The target was a bacterial 2-iminobutanoate/2-iminopropanoate deaminase.

Target sequence: MKKVFGKAAVPLSMAVRAGDYVYVSGQVPVVDGKVVEGGIEAQTAAVLDHVTAVLETAGCTMSDVVKTFAILTSASDFEAFNKVYATYFPVEPPARTTVEAGLMAADIMVEIEAIAYKPIG

Starting nanobody, numbered sequentially along its chain: QVQLVESGGGMVQPGGSLRLSCAASGFTIKGYALSWVRRAPGKGPEWVSTISIGGGYTNYADSVKGRFTISRDNAKNTLYLQMNSLKPEDTALYYCAAYNAAEGKRHWGQGTQVTVSS

This is the structural model for those sequences.
């Protein structure tokens, strides 16, 4: 059974539960309509905090995440991205795909979507 | 009602230290990323520091890196900023802010004044 969490200004739900899985829409490093300052490290932290907050509306934590998909606008940011990313998944990190691709605004350097697994009985 | 209240500001000589506090009421900070933002006289807001929801990541503006330390105490529902080696350029009204992406809106405090002068 499909359950949606949160609304956005564009046609997406912030998260969707389908059975035991929760799918979190790609999060971007925007707060109050502005991209956060501090470069890739700050943006990665903001994105993963957004993932954390969205997961909580669906009753999940970061430890329930089984897969992430990360998009970086520059491969040269991979090391700095991983430095911050590791602090959000210190134990048993999820499976991950990381790609280099363009994103929907020039100042955005990273976007991450997540899939969580948490049975609800 | 959701409220953030800063304290600990004041006047200090260059090279001195201050510790700012931001006490939250009406909500728990546990689910929020927390930031300090400052506004110097006649200037727009300048981001100072952010601490992640879990507390595992902190970041700072280059102008304060190495001198300021952000921390959070979820049990006391309070955010802190330790400011060392203060400079006249640090003179500003300092605000705390809390953000949760599920809410989609930032909560702000009223600010506490920090003045660094001889």
């Amino acid at each position: 059974m499909k359950k949606v969490f949160g609304k956005a200004a564009v046609p997406l739900s912030m998260a969707v539960r389908a059975g035991d899985y929760v799918y979190v829409s790609g999060q971007v490093p925007v707060v109050d309509g502005k991209v956060v300052e501090g470069g890739i490290e700050a943006q990665t932290a903001a994105v993963l905090d957004h993932v954390t907050a969205v997961l909580e509306t669906a009753g999940c934590t970061m430890s329930d995440v089984v897969k992430t998909f990360a998009i970086l606008t520059s491969a040269s940011d991979f090391e700095a991205f991983n430095k911050v990313y590791a602090t959000y998944f210190p134990v048993e990190p999820p499976a991950r795909t990381t790609v280099e691709a363009g994103l929907m605004a020039a100042d955005i350097m990273v976007e991450i979507e997540a899939i969580a697994y948490k049975p609800i009985g | 009602q959701v409220q953030l209240v800063e304290s600990g500001g004041g006047m200090v000589q260059p090279g001195g230290s201050l510790r700012l506090s931001c006490a939250a009421s009406g909500f728990t900070i546990k689910g929020y990323a927390l930031s300090w933002v400052r506004r110097a006289p006649g200037k727009g807001p300048e981001w100072v520091s952010t601490i992640s929801i879990g507390g595992g990541y902190t970041n700072y503006a280059d102008s304060v890196k190495g001198r300021f330390t952000i921390s959070r105490d979820n049990a006391k529902n309070t955010l802190y900023l330790q400011m060392n080696s203060l400079k006249p350029e640090d003179t500003a009204l300092y605000y705390c802010a809390a953000y949760n992406a599920a809410e989609g809106k930032r909560h702000w405090g009223q600010g506490t004044q920090v003045t660094v002068s001889s």

All structures and effects described here were computed by a predictive model, and none was confirmed by experiment.

The first variant made the binder replacements Ala102Ser+Arg106Ile, both in CDR3, and predicted affinity fell sharply. In the starting template, Ala102 had grazed the target's helical Ala53 and Thr57, while Arg106 made a backbone hydrogen bond to target Asp32. The variant could not be placed reliably, so the cost of adding a hydroxyl could not be separated from that of removing a charge.

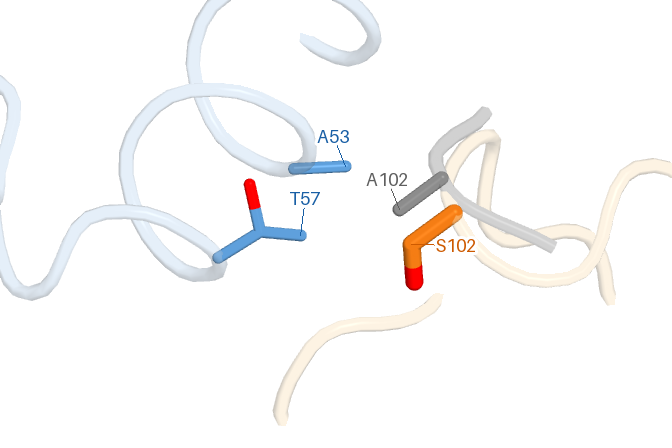
Ala102Ser is overlaid on the template's pose, with the old side chain gray, the new one orange, and target Ala53 and Thr57 blue. Throughout, dashed lines are the polar contacts of just the one model drawn; a bond that most other predictions lack is treated as absent in the text.

Ser52Asn+Arg106Lys, spanning CDR2 and CDR3, also lowered predicted affinity greatly. Binder Ser52 had lain just within reach of target Asp49 and Tyr88, and no dependable pose emerged after the change. Lysine preserved the positive charge at 106, so charge there was not enough to sustain this pair.

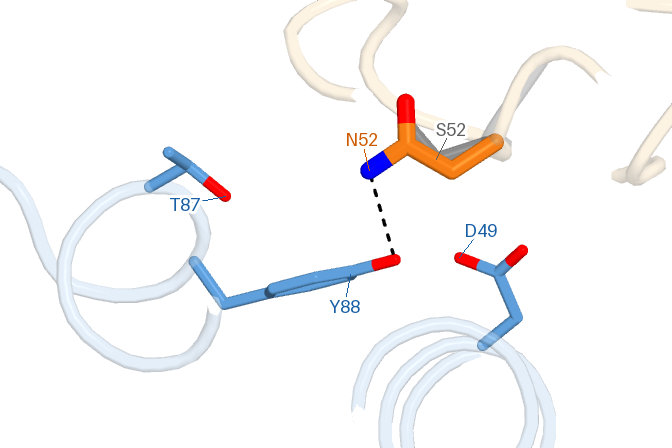
Ser52Asn is shown beside target Asp49, Thr87 and Tyr88.

With Ile53Phe alone, in CDR2, predicted affinity dropped steeply. Binder Ile53 had rested against target Asp49 and Thr52 and formed a backbone hydrogen bond to Asp49. The variant's placement was uncertain, but since both side chains are hydrophobic, the flat ring probably suited this helix less well than the smaller, branched isoleucine.

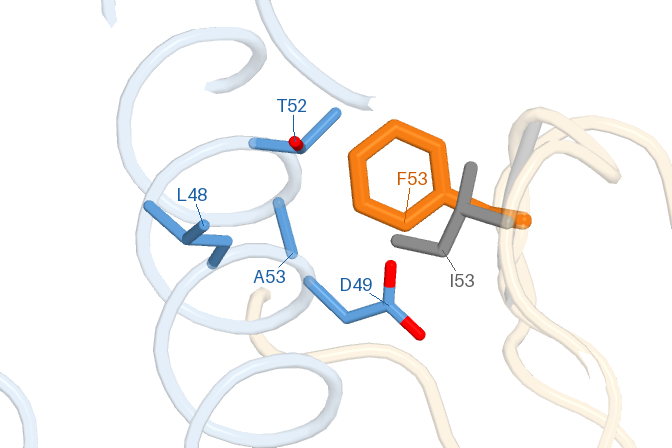
Ile53Phe is laid onto the template's pose near target Leu48, Asp49, Thr52 and Ala53.

The CDR3 pair Asn100Ser+Ala102Val brought a large fall in predicted affinity. Both original residues had brushed target Ala53, and Ala102 also reached target Thr57. One side chain shrank and the other grew, but with no trustworthy model of the new complex, these faint contacts did not explain the loss.

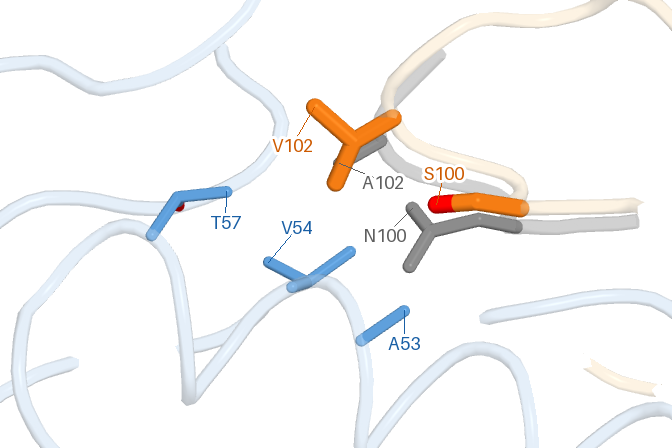
Asn100Ser+Ala102Val appears with target Ala53, Val54 and Thr57.

Predicted affinity fell heavily with Lys30Ser+Tyr99His. Binder Lys30, in CDR1, had no consistent partner, whereas Tyr99, in CDR3, had lain against target Val31 and His50. That made the smaller, more polar histidine the likelier cause, although the replacements were not separated and the variant had no reliable pose.

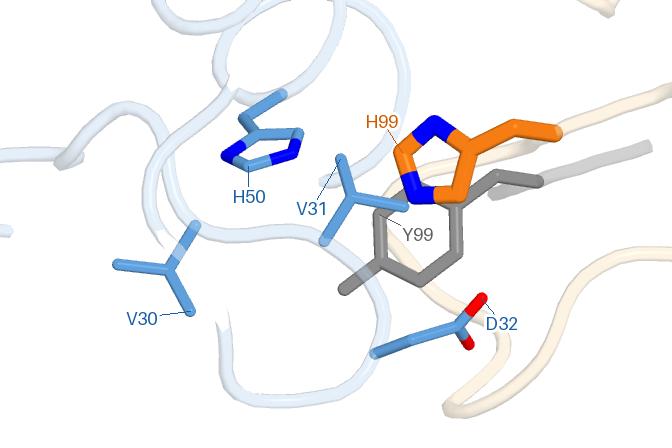
Tyr99His is drawn among target Val30, Val31, Asp32 and His50.

Arg106Leu by itself sent predicted affinity far below the template's. The binding geometry became uncertain, even though leucine could in principle have kept the backbone hydrogen bond to target Asp32. The arginine side chain therefore seemed to matter, perhaps because a flexible, positively charged group suited that acidic loop.

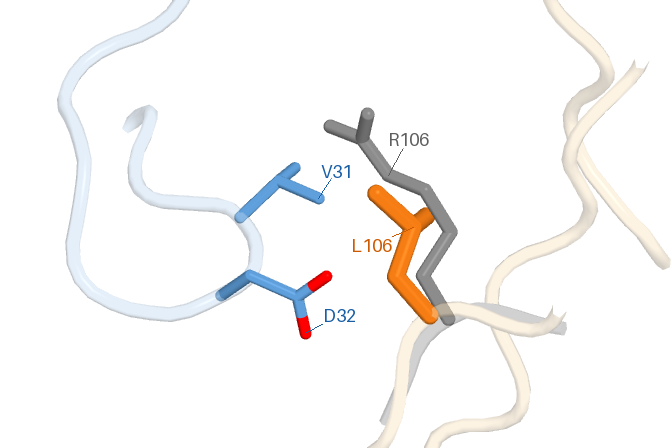
Arg106Leu is superimposed on the template's pose beside target Val31 and Asp32.

Gly31Leu+Ala102Val, in CDR1 and CDR3, raised predicted affinity and became the template. Binder Leu31 packed against target Glu56, which glycine had only skimmed, and Val102 settled onto target Ala53, Val54 and Thr57. Meanwhile, the binder's framework Trp47 lost its contact with target Glu37. Added nonpolar bulk plausibly covered the target helix better, though neither replacement could take sole credit. The earlier loss with Ala102Val had evidently depended on the residues accompanying it.

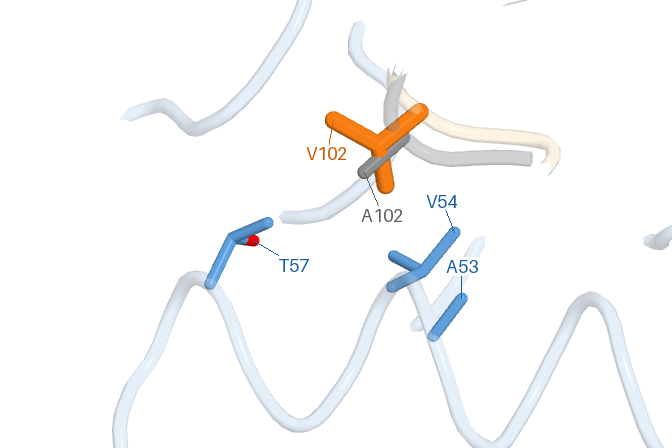
Ala102Val is shown against target Ala53, Val54 and Thr57.

On this template, Tyr99Trp+Arg106Asn caused a steep fall in predicted affinity. Binder Tyr99 had still packed against target Val31 and His50, while Arg106 only grazed target Val31 and Asp32. The variant gave no credible arrangement, leaving the larger ring, the lost charge or both as possible causes.

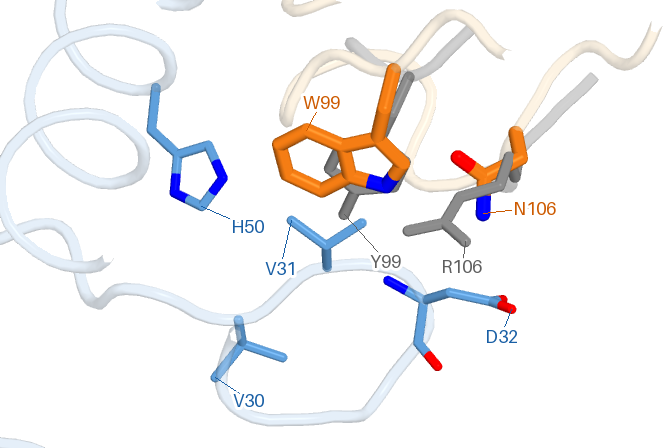
Tyr99Trp+Arg106Asn appears beside target Val30, Val31, Asp32 and His50.

With Tyr57Asn, in CDR2, predicted affinity rose sharply, and the replacement was carried forward. Tyrosine had spread across target Glu41, Ala42, Ala45 and Val84, whereas asparagine packed only against Ala45. Elsewhere, however, binder Trp47 now met target Glu37 and Gly38, and binder Asn59 met target Ala42. The bulky ring may have propped the neighboring surfaces apart, so that giving up its contacts allowed a better overall fit.

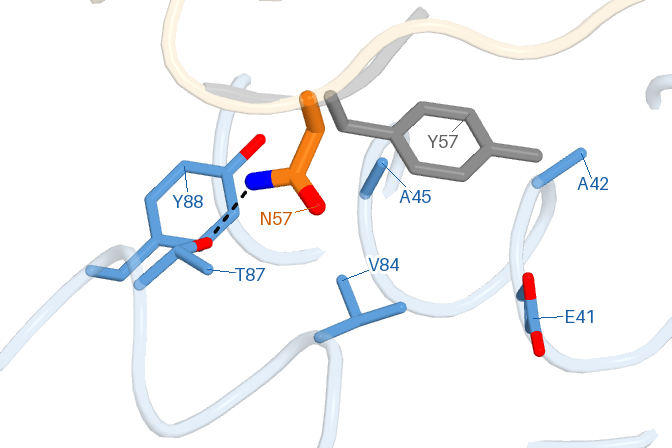
Tyr57Asn is drawn with target Glu41, Ala42, Ala45, Val84, Thr87 and Tyr88.

Tyr99Arg+Asn100Asp cut predicted affinity severely. The pair introduced charges where binder Tyr99 had covered target Val31 and His50 and Asn100 had lightly touched target Ala53. Burying charged groups costs them favorable interactions with water, a possible explanation that could not be checked without a reliable pose.

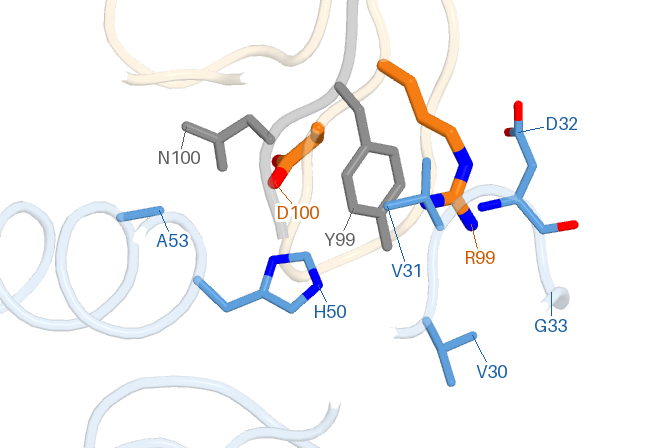
Tyr99Arg+Asn100Asp is shown near target Val30, Val31, Asp32, Gly33, His50 and Ala53.

In CDR2, Ser52Met+Asn59Ile lowered predicted affinity. Methionine went beyond serine's faint contacts to pack against target Ala45, Ala46 and Asp49, and isoleucine kept the contact with target Ala42. Binder Gly54 gained backbone hydrogen bonds to target Asp49 and Tyr88, but Trp47 came away from target Glu37 and Gly38. The local gains apparently did not repay the disturbance to the framework contact.

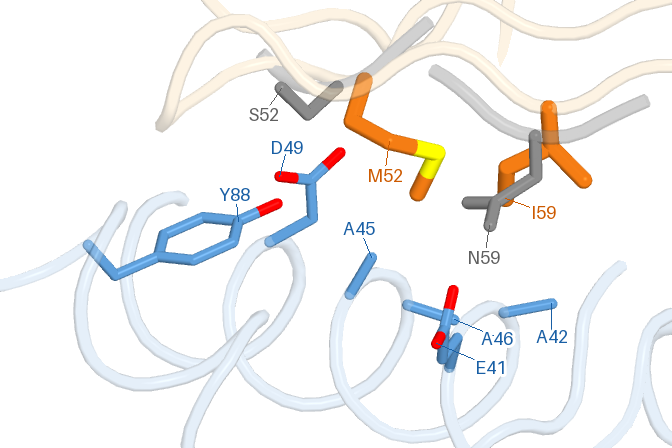
Ser52Met+Asn59Ile appears with target Glu41, Ala42, Ala45, Ala46, Asp49 and Tyr88.

Predicted affinity also fell with Leu31Arg+Gly56Ser, in CDR1 and CDR2. Binder Arg31 retained the packing against target Glu56 and added a salt bridge, while Ser56 hydrogen-bonded to the backbone of target Thr87, which glycine had scarcely reached. These contacts did not account for the decline, although exposed polar bonds often yield little because water competes for the same groups.

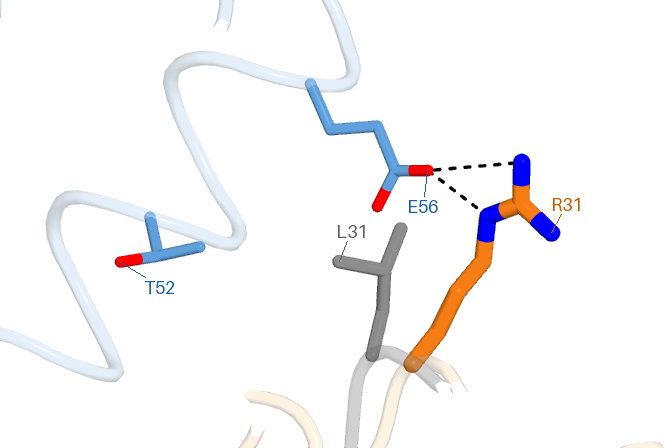
Leu31Arg is shown beside target Thr52 and Glu56.

The single replacement Arg106Gly reduced predicted affinity. In this template, arginine had leaned on target Val31. Glycine instead made a backbone hydrogen bond to target Asp32, against which binder Tyr99 now packed as well. That bond thus needed no side chain, and the loss probably reflected arginine's missing packing or charge, or a floppier loop.

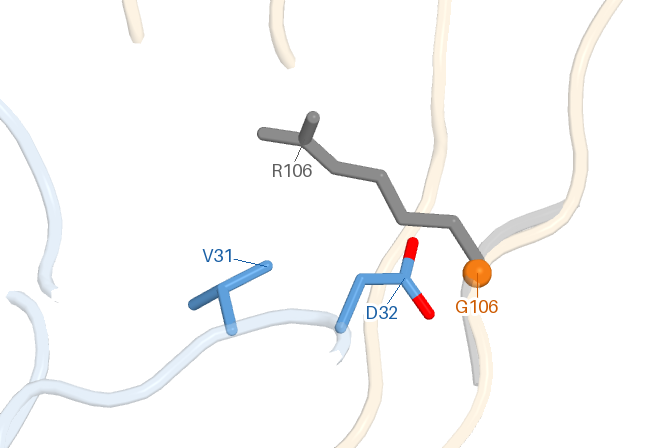
Arg106Gly is drawn next to target Val31 and Asp32.

Combining Leu31Arg+Tyr99Leu drove predicted affinity far down. The template's contacts, Leu31 with target Glu56 and Tyr99 with target Val31 and His50, gave way to an unresolved pose. Because Arg31 had been accommodated in an earlier variant, suspicion fell mainly on Leu99, which was hydrophobic but lacked tyrosine's flat ring and hydroxyl.

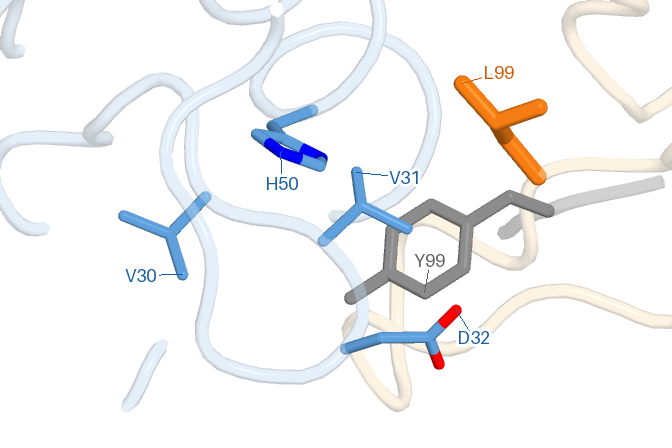
Tyr99Leu appears among target Val30, Val31, Asp32 and His50.

Ser52Arg alone produced a large drop in predicted affinity. Like methionine, arginine lay against target Ala45, Ala46 and Asp49. Binder Gly54 gained a backbone hydrogen bond to target Asp49 and Arg106 a salt bridge to target Asp32, yet Trp47 lost target Gly38. Position 52 seemed to need a small residue, even with an acidic partner available for a long, positive one.

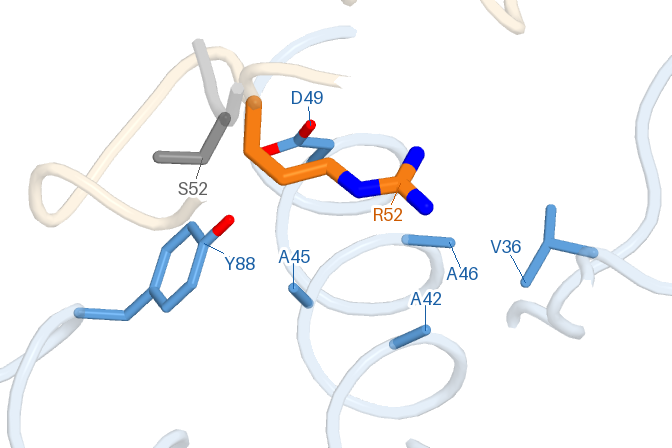
Ser52Arg is shown with target Val36, Ala42, Ala45, Ala46, Asp49 and Tyr88.

After Asn57Tyr+Asn100Ser, predicted affinity fell steeply. The restored tyrosine again covered target Glu41, Ala42, Ala45 and Val84, and it hydrogen-bonded to the backbone of Ala42. Binder Trp47 and Asn59 lost their packing, while Ser100 brushed target Ala53 much as asparagine had. This mirrored Tyr57Asn and supported the idea of an obstructing ring, though Ser100 may have contributed.

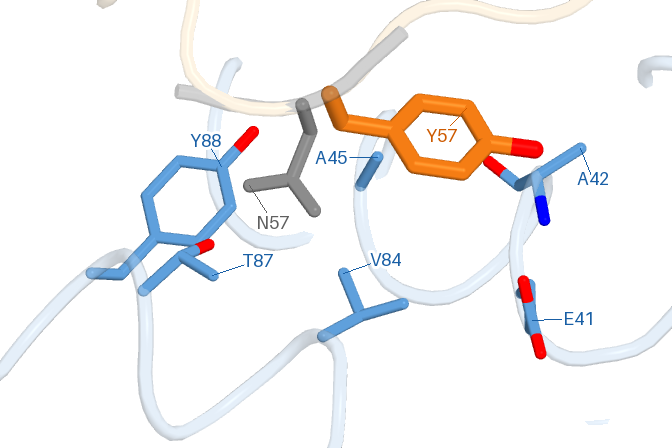
Asn57Tyr is drawn beside target Glu41, Ala42, Ala45, Val84, Thr87 and Tyr88.

Asn59Trp+Asn100Tyr greatly lowered predicted affinity. Binder Asn59 had sat against target Ala42, and Asn100 had just reached target Ala53. Large aromatics may have crowded these helical surfaces, but the complex was too uncertain to show whether either did.

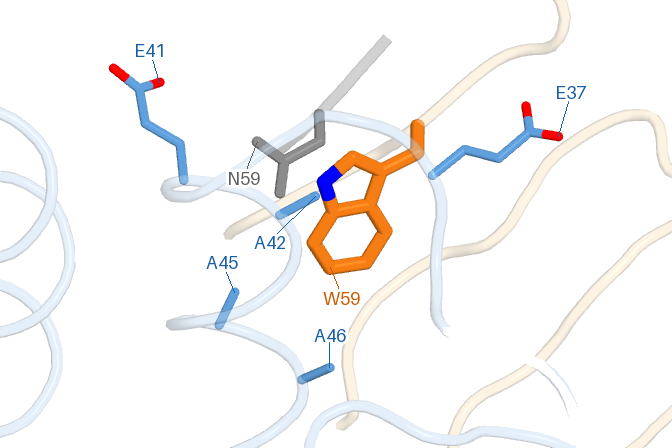
Asn59Trp appears near target Glu37, Glu41, Ala42, Ala45 and Ala46.

With the CDR2 pair Ile53Tyr+Asn59Phe, predicted affinity fell. Binder Tyr53 kept isoleucine's contacts, added packing against target Ala53 and hydrogen-bonded to target Glu56. Phe59 extended from target Ala42 to Glu41 and Ala45. However, binder Leu31 lost its hold on Glu56, suggesting that the tyrosine competed with it for the same target residue, although the phenylalanine's share remained unknown.

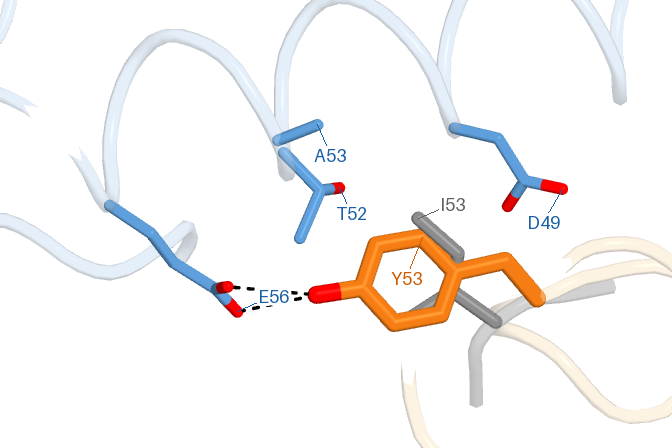
Ile53Tyr is shown against target Asp49, Thr52, Ala53 and Glu56.

Lys30Arg+Val102Met, in CDR1 and CDR3, raised predicted affinity, and both replacements were kept. Binder Arg30 lightly touched target Glu56, where lysine had made no lasting contact. Met102 gave up valine's packing against target Ala53, retained Val54 and Thr57, and reached Met14 on a target strand. The flexible, nonpolar methionine plausibly suited this wider hydrophobic patch, but its effect was not isolated from that of Arg30.

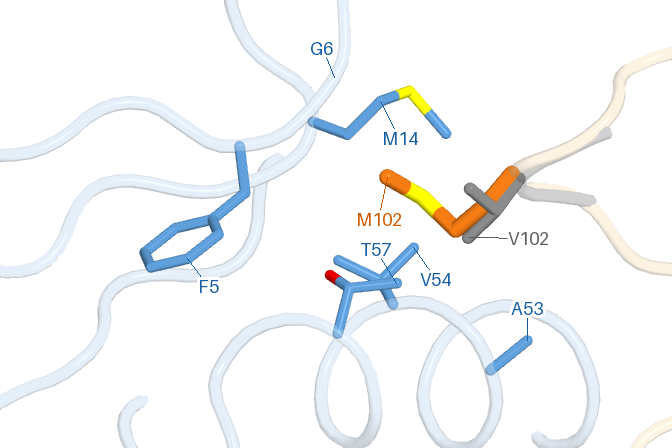
Val102Met is drawn with target Phe5, Gly6, Met14, Ala53, Val54 and Thr57.

That variant was the best overall, differing from the start by Lys30Arg+Gly31Leu+Tyr57Asn+Ala102Met. Its predicted affinity was far above the starting nanobody's, and its interface was modelled with confidence. In this complex, binder Asn57 packed against and hydrogen-bonded to target Thr87.

Final sequence: QVQLVESGGGMVQPGGSLRLSCAASGFTIRLYALSWVRRAPGKGPEWVSTISIGGGNTNYADSVKGRFTISRDNAKNTLYLQMNSLKPEDTALYYCAAYNAMEGKRHWGQGTQVTVSS

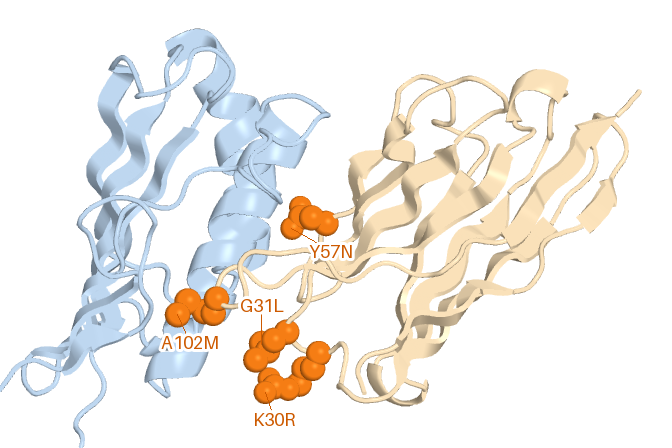
The whole final complex is shown with the target pale blue, the binder pale orange, and side chains that differ from the start as orange spheres.

Against this target, the predictions favored nonaromatic, hydrophobic binder residues along the helix spanning target Asp49 to Thr57: leucine at 31 against Glu56, isoleucine at 53 against Asp49 and Thr52, and methionine at 102 extending to target Met14. They also favored keeping binder Tyr99 and Ala101 against target His50, with Tyr99 and Arg106 meeting the target's Val31 and Asp32 loop. Compact polar residues were preferred at binder positions 52, 57 and 59, apparently leaving Trp47 room to reach target Glu37 and Gly38.

The predictions argued against long side chains at binder position 52, aromatic rings at 53 or 57, and the loss of Arg106. Every variant that altered Tyr99 or Asn100 also fared much worse, although neither was changed alone. Extra hydrogen bonds, salt bridges and local packing were poor guides to predicted affinity, especially when they came at the expense of a contact elsewhere on the binder.